A binder for this site on ATP synthase subunit delta from Eubacteriales has to cover a mostly helical surface where aromatic and aliphatic side chains lie among lysines, glutamates and uncharged polar groups. The chemical problem is to bury the nonpolar parts while leaving each charge access to water or a partner. All structures and binding effects described here come from computation, and none has been measured.

Target sequence: MTQKAVNNAKVLYRLNISRSDVEETHKIFTKAPFLLETLTNPVVSEEAKEVVLDKIARQSGMPELLENFMKMMCRIGEIGQITDIFNCYYEYWDKMNHILHAKVIYADDKAKEEKEAIQKQLESIYPDEKVVLSEETDASLLGGYVVRVGYEEYDHSYEGKLRRLERKLTGR

Starting minibinder, 69 residues: MSEKQEELNEVMRELFARNGKSAETKKKLVERFKRLLPDLDEEDKEIFTFALIALGDIFGLDDDDLDFD

Here is the predicted structure of the unmutated complex.
């Protein structure tokens, strides 16, 4: 993430636009990427880019403050990084609202039975956070599960237990 | 992105490239765009409809081109 993307994301956050409105706008440009290509194209005049944004806003219900933010990004030549700006915005939003995302990677359906215990353990470790779990299955795990929180990893798989035992036994 | 979504974006790129060209070519491209929409779920149909309307002036499209049932 660039510092410009982080700074622009903080500006966006301070506009007090609902997160869902930002997510809906982000989705439009993700699904129809030629819209963003047009807004970044130097052959297209700034006036034409603003008309495109006016029309998208009218059709989608985009809030005026978000539309004006998008127009400002066009004017200062930073619209090409809008996806990074939105992603920085979601991270900043979660930080300011005390939301902690955790990913659980299960070996199998039996390991999924641990979901409630994992939730409670994470809430105990991070008592000031609202813990939100996303779940995946990876059949290459020998058993158990792996939990990822930010840059931290809690490996409760049988592979992780075996690797720790091997290192202890070899002394290397 | 689906093959249909990719094709819709390519049609829009071609409409941009052909701006100021024959009205017949533009109408064929718009017809192709409209034929692809029923293959999409409701949300994607809505988004690509928004996109064509928003880009209509840049593509040189008229009211008939932008008329979606």

The binder meets the target mainly through its first and third helices. Each design is compared with the baseline, the best sequence so far. Residues belong to the binder unless marked as the target's.

The first design, p.Ser22Asp+p.Phe50Ile+p.Ile58Pro, is predicted to be strongly deleterious. Loop position 22 has no lasting target contact in either form, and Ile50 adds target Ile56 to its neighbours. Position 58 moves from target Ala48 to target Val52. Proline probably disturbs the third helix, though its effect is not isolated.

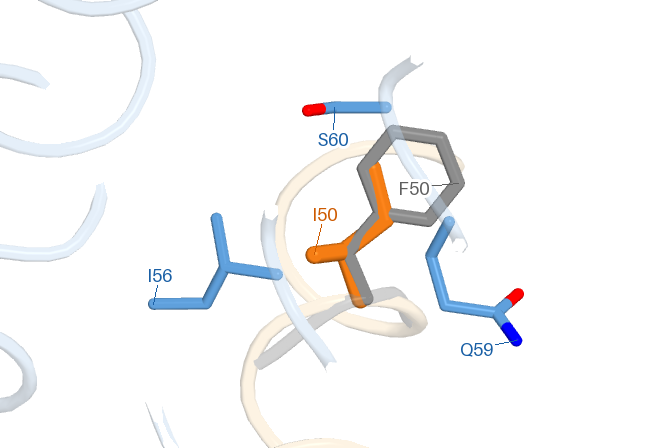
The p.Phe50Ile edit, with the old side chain gray, the new one orange, and target Ile56, Gln59 and Ser60 blue. Only one of the repeated predictions is pictured each time, with dashes for its possible hydrogen bonds; a bond that most other predictions lack is treated as absent in the text.

With p.Arg13Tyr+p.Phe16Met+p.Ile53Met, binding is much less likely, by the model. The baseline's Arg13 and Phe16 both lie against target Phe34, and Ile53 meets target Gln59. Tyrosine cannot reproduce arginine's salt bridge to target Glu37, a plausible cost, but the variant has no reliable placement to confirm this.

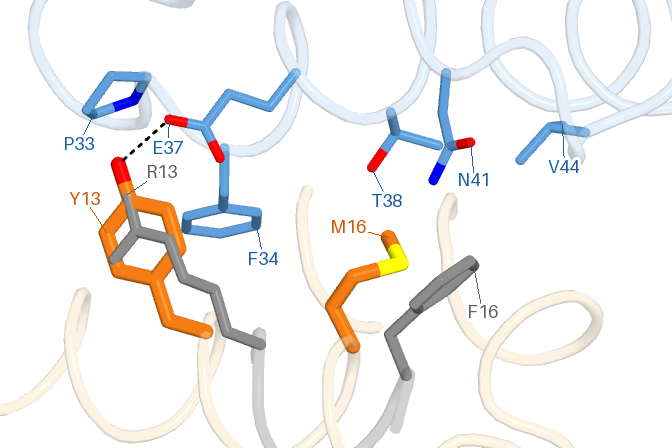
The p.Arg13Tyr and p.Phe16Met edits near target Phe34, Glu37 and Val44.

The combination p.Met12Leu+p.Ala51Val+p.Ile58Leu is expected to enhance affinity. Leu12 stays on target Phe34, position 51 trades target Leu35 for target Ala32, and position 58 leaves target Ala48 to graze target Thr38 and Val44. Ala54 also reaches target Lys55. The nonpolar surfaces may fit better overall, and all three edits enter the baseline.

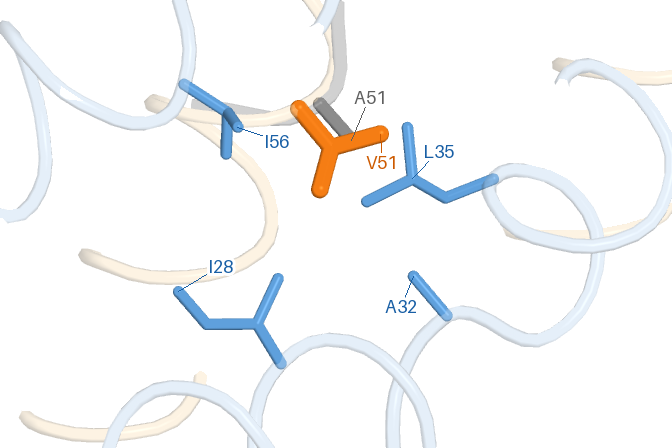
The p.Ala51Val edit among target Ile28, Ala32, Leu35 and Ile56.

The pair p.Leu12Phe+p.Leu55Gly is predicted to be severely damaging, and no dependable complex emerges. In the baseline, Leu55 reaches from the third helix to target Phe34, Thr38 and Val52. Glycine would empty that space and loosen the helix, making it the likelier cause.

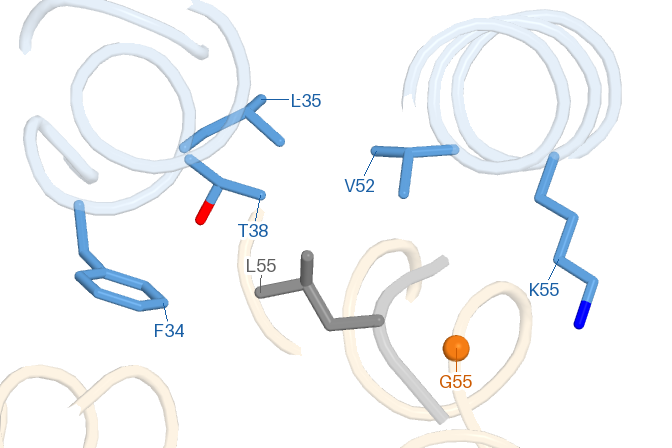
The p.Leu55Gly variant laid onto the earlier pose, with target Phe34, Thr38 and Val52.

For p.Leu12Phe+p.Phe50Arg, the prediction is neutral, and the baseline stands. Phe12 keeps leucine's contact with target Phe34. Arg50 gives up target Ser60 but hydrogen-bonds to the backbone of target Gln59, while Ala54 loses target Lys55. The gains and losses may cancel.

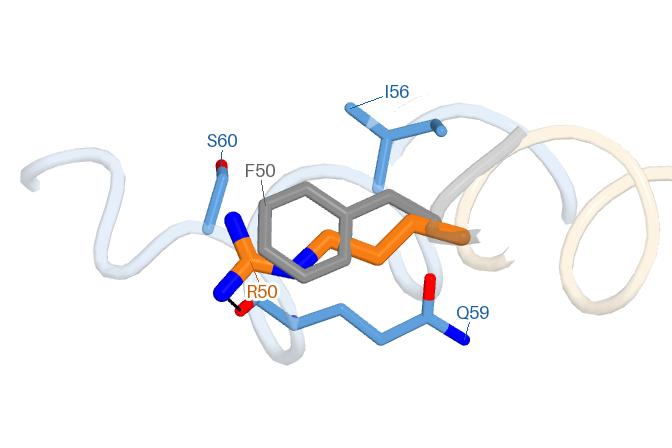
The p.Phe50Arg edit beside target Ile56, Gln59 and Ser60.

A large drop in affinity is expected from p.Asp44Glu+p.Leu58Glu+p.Phe59Met. Glu44 preserves the salt bridge to target Lys31, but Glu58 finds no stable partner and Met59 only brushes target Phe34. The binder shifts, shedding contacts at positions 48, 51 and 53. This suggests that the far end of the third helix needs its nonpolar bulk.

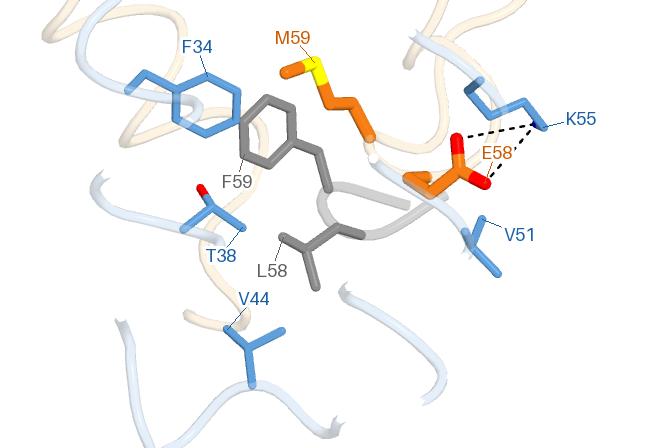
The p.Leu58Glu and p.Phe59Met edits with target Phe34, Thr38 and Val44.

By the model, p.Met1Gln+p.Asn9Trp is far less likely to bind, and its position on the target is uncertain. Baseline Met1 and Asn9 both touch target Pro33, and Asn9 hydrogen-bonds from the first helix to the backbone of target Lys31 and Phe34. A bulky indole probably cannot replace that compact amide.

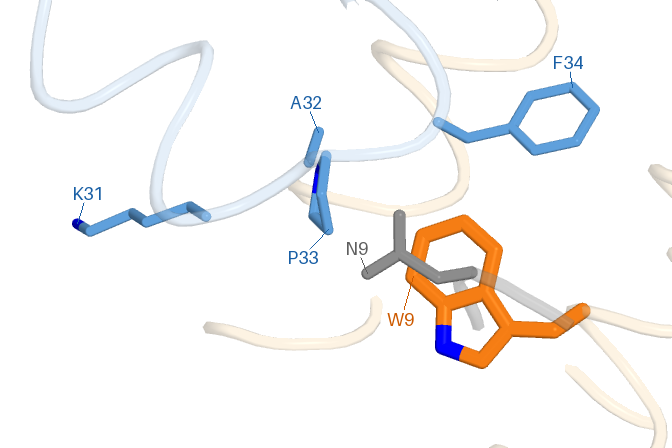
The p.Asn9Trp edit beside target Lys31, Ala32, Pro33 and Phe34.

The design p.Leu12Phe+p.Ile47Leu+p.Leu55Glu is predicted to be highly deleterious and cannot be placed reliably. Phe12 was tolerated earlier, so suspicion falls on the other edits. Glu55 would bring a charge between target Phe34 and Val52, while Leu47 reshapes the side chain facing target Lys27, Ile28 and Lys31.

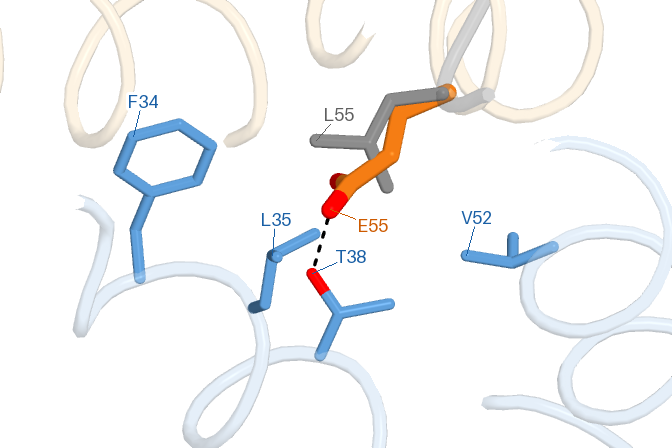
The p.Leu55Glu edit with target Phe34, Leu35, Thr38 and Val52.

Introducing p.Asn9Glu+p.Asp57Tyr is expected to reduce affinity sharply. It removes both the amide that binds the target backbone and the carboxylate that pairs with target Lys55. Either loss could matter, and there is no trustworthy structure to separate them.

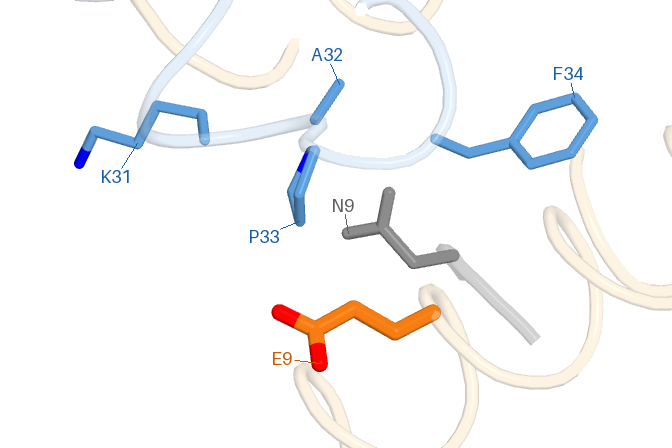
The p.Asn9Glu variant laid onto the earlier pose, with target Lys31 through Phe34.

The edits p.Gln5Ser+p.Phe48Met+p.Ala54Gly are predicted to be tolerated without gain, and are not kept. Position 5 still skims target Lys31, Met48 holds target Ala32 but releases target Lys31, and Gly54 has only faint contact with target Val52, Lys55 and Ile56. These positions appear to have some latitude.

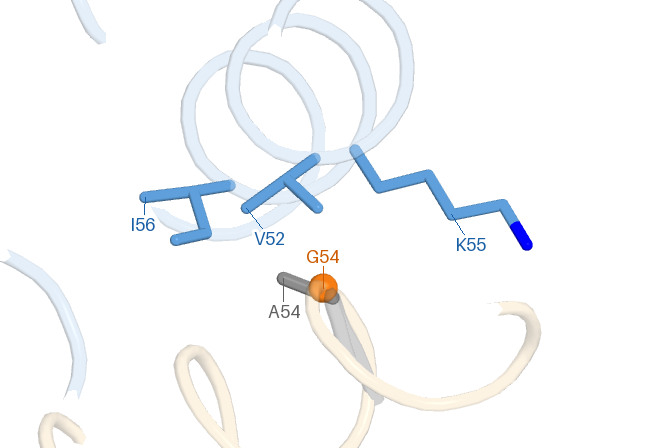
The p.Ala54Gly edit facing target Val52, Lys55 and Ile56.

With p.Phe50Lys+p.Ile53Met+p.Leu55Ile, the model makes binding less likely. Lys50 retains target Gln59 and Ser60, but Met53 loosens its hold on target Gln59 and Ile55 loses target Thr38. Thinner packing along the third helix may outweigh a new contact between Phe16 and target Asn41.

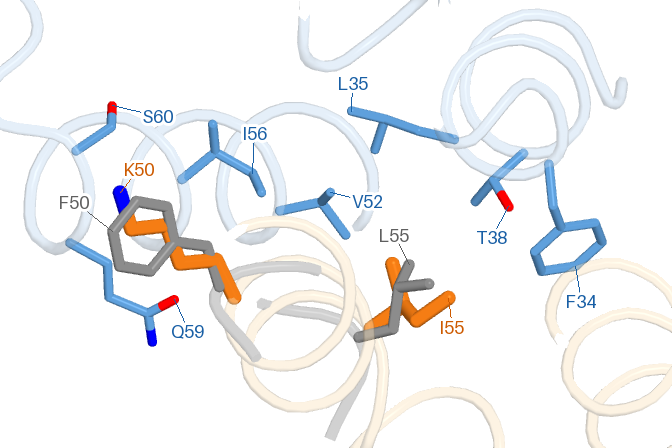
The p.Phe50Lys and p.Leu55Ile edits with target Phe34, Thr38, Val52, Gln59 and Ser60.

The set p.Met1Thr+p.Asn9Glu+p.Asp44Asn is predicted to be deleterious. All three positions disengage, forfeiting the backbone hydrogen bonds and the salt bridge to target Lys31, and Glu43 parts from target Lys27. Phe50 gains target Ile28 and Leu35, but added packing apparently cannot repay the polar losses.

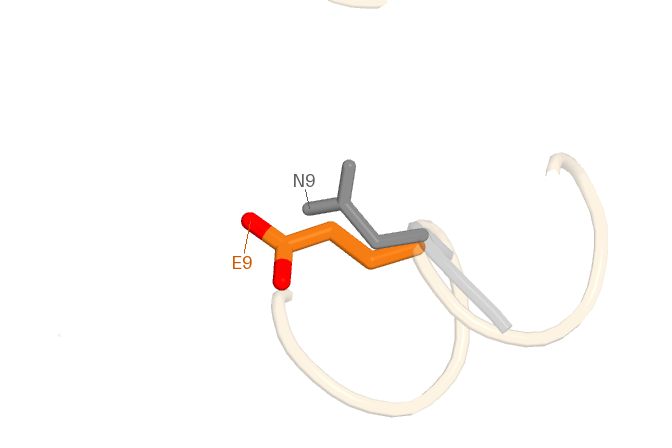
The p.Asn9Glu edit, with the old binder laid onto the new pose and no target residue near enough to draw.

Much weaker affinity is expected for p.Phe50Glu+p.Leu55Arg+p.Phe59Leu. The binder adopts another pose, with Glu50 hydrogen-bonded to target Asn7, Arg55 at target Ile76 and Glu78, and Leu59 against target Met72. A charge at position 55 plausibly makes the original nonpolar site untenable.

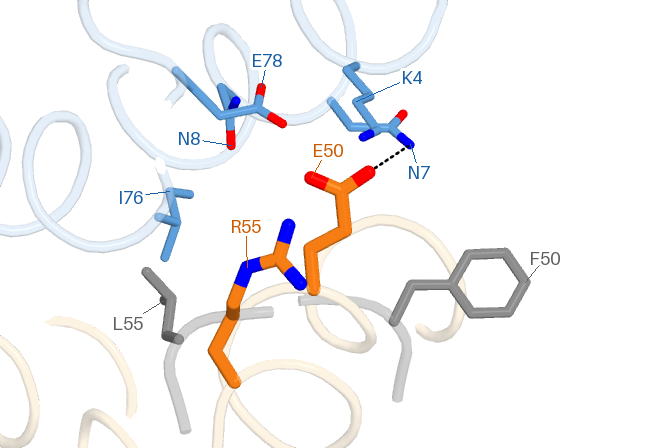
The p.Phe50Glu and p.Leu55Arg edits, with the old binder laid onto the new pose, near target Asn7, Ile76 and Glu78.

The pair p.Gln5Leu+p.Phe50Ile is predicted to be beneficial and is carried into the baseline. Leu5, like glutamine, only grazes target Lys31. Ile50 keeps target Gln59 and Ser60 and adds an aliphatic contact with target Ile56, the more visible explanation, although Leu5 may contribute. The first design's loss therefore probably came from its other edits.

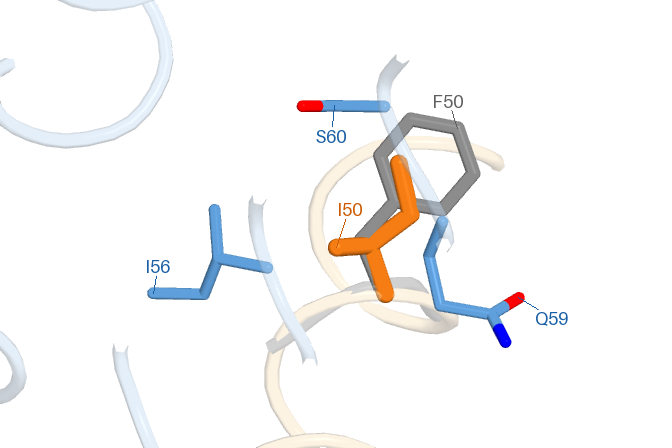
The p.Phe50Ile edit against target Ile56, Gln59 and Ser60.

By the model, p.Asp39Glu+p.Phe59Leu is about as likely to bind as the baseline, which stays unchanged. Position 39, in the second helix, remains off the interface. Leu59 touches target Phe34 more lightly than phenylalanine does, so a ring here seems dispensable.

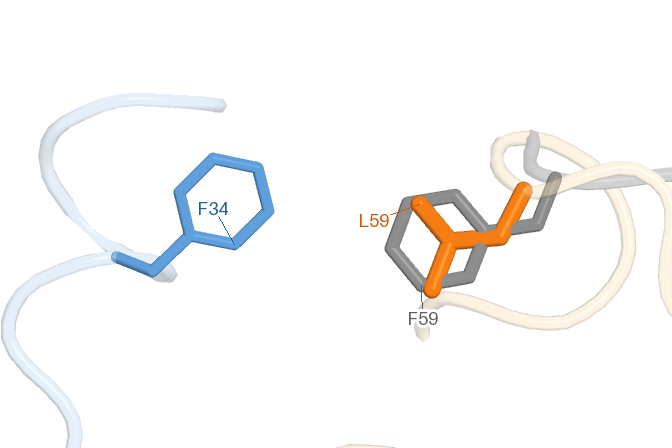
The p.Phe59Leu edit beside target Phe34.

For p.Leu5Phe+p.Val51Ala+p.Leu58Asn, the predicted effect is very damaging. Phe5 settles against target Lys31 while Phe48 loses it, and Ala51 returns from target Ala32 to target Leu35. Asn58 exchanges firm contact with target Val44 for glancing ones. Reduced nonpolar bulk at 51 and 58 is a reasonable, unproven explanation.

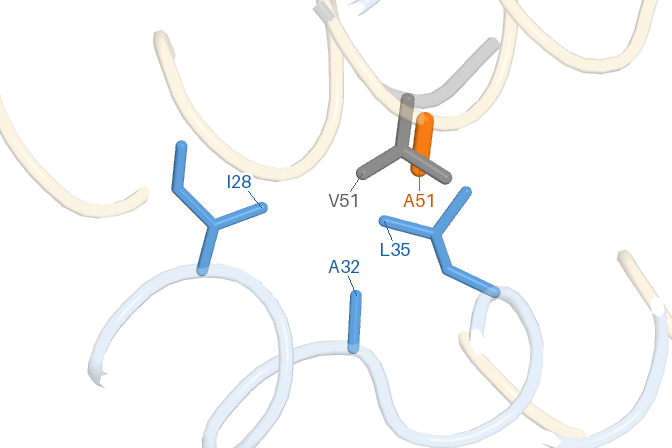
The p.Val51Ala edit near target Ile28, Ala32 and Leu35.

The design p.Leu12Lys+p.Arg13Gln is expected to reduce affinity greatly. Both positions leave target Phe34, and the salt bridge to target Glu37 disappears. Met1 and Asn9 also lose contacts, suggesting that the first helix loosens when this nonpolar and ionic pairing goes.

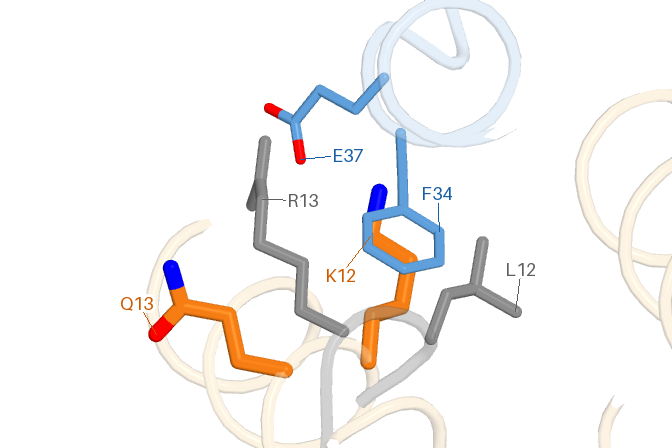
The p.Leu12Lys and p.Arg13Gln edits with target Phe34 and Glu37.

The best design overall is p.Gln5Leu+p.Met12Leu+p.Phe50Ile+p.Ala51Val+p.Ile58Leu. It is more likely to bind than the starting sequence, by the model, and its interface is predicted with confidence.

Final sequence: MSEKLEELNEVLRELFARNGKSAETKKKLVERFKRLLPDLDEEDKEIFTIVLIALGDLFGLDDDDLDFD

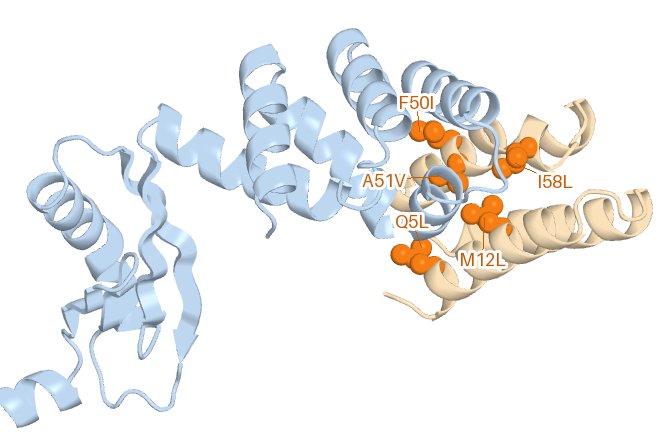
The final complex, with the target pale blue, the binder pale orange, and side chains that differ from the start as orange spheres.

The predictions favor nonpolar cover around target Phe34, supplied by Leu12, Phe16, Leu55 and Phe59. Phenylalanine appears acceptable at 12 and leucine at 59, whereas every design replacing Leu55 fares worse. Along the third helix they favor aliphatic side chains, with Ile50 against target Ile56, Val51 against target Ala32 and Leu58 against target Val44.

Around that core, they favor keeping the small Asn9 amide at the target backbone and retaining complementary charges: Arg13 for target Glu37, and Glu43, Asp44 and Asp57 for target Lys27, Lys31 and Lys55, respectively. They disfavor glycine or charge at 55, proline or polar side chains at 58, bulk or charge at 9, and the joint loss of Leu12 and Arg13. Because every design combines edits, each preference at a single position remains an inference.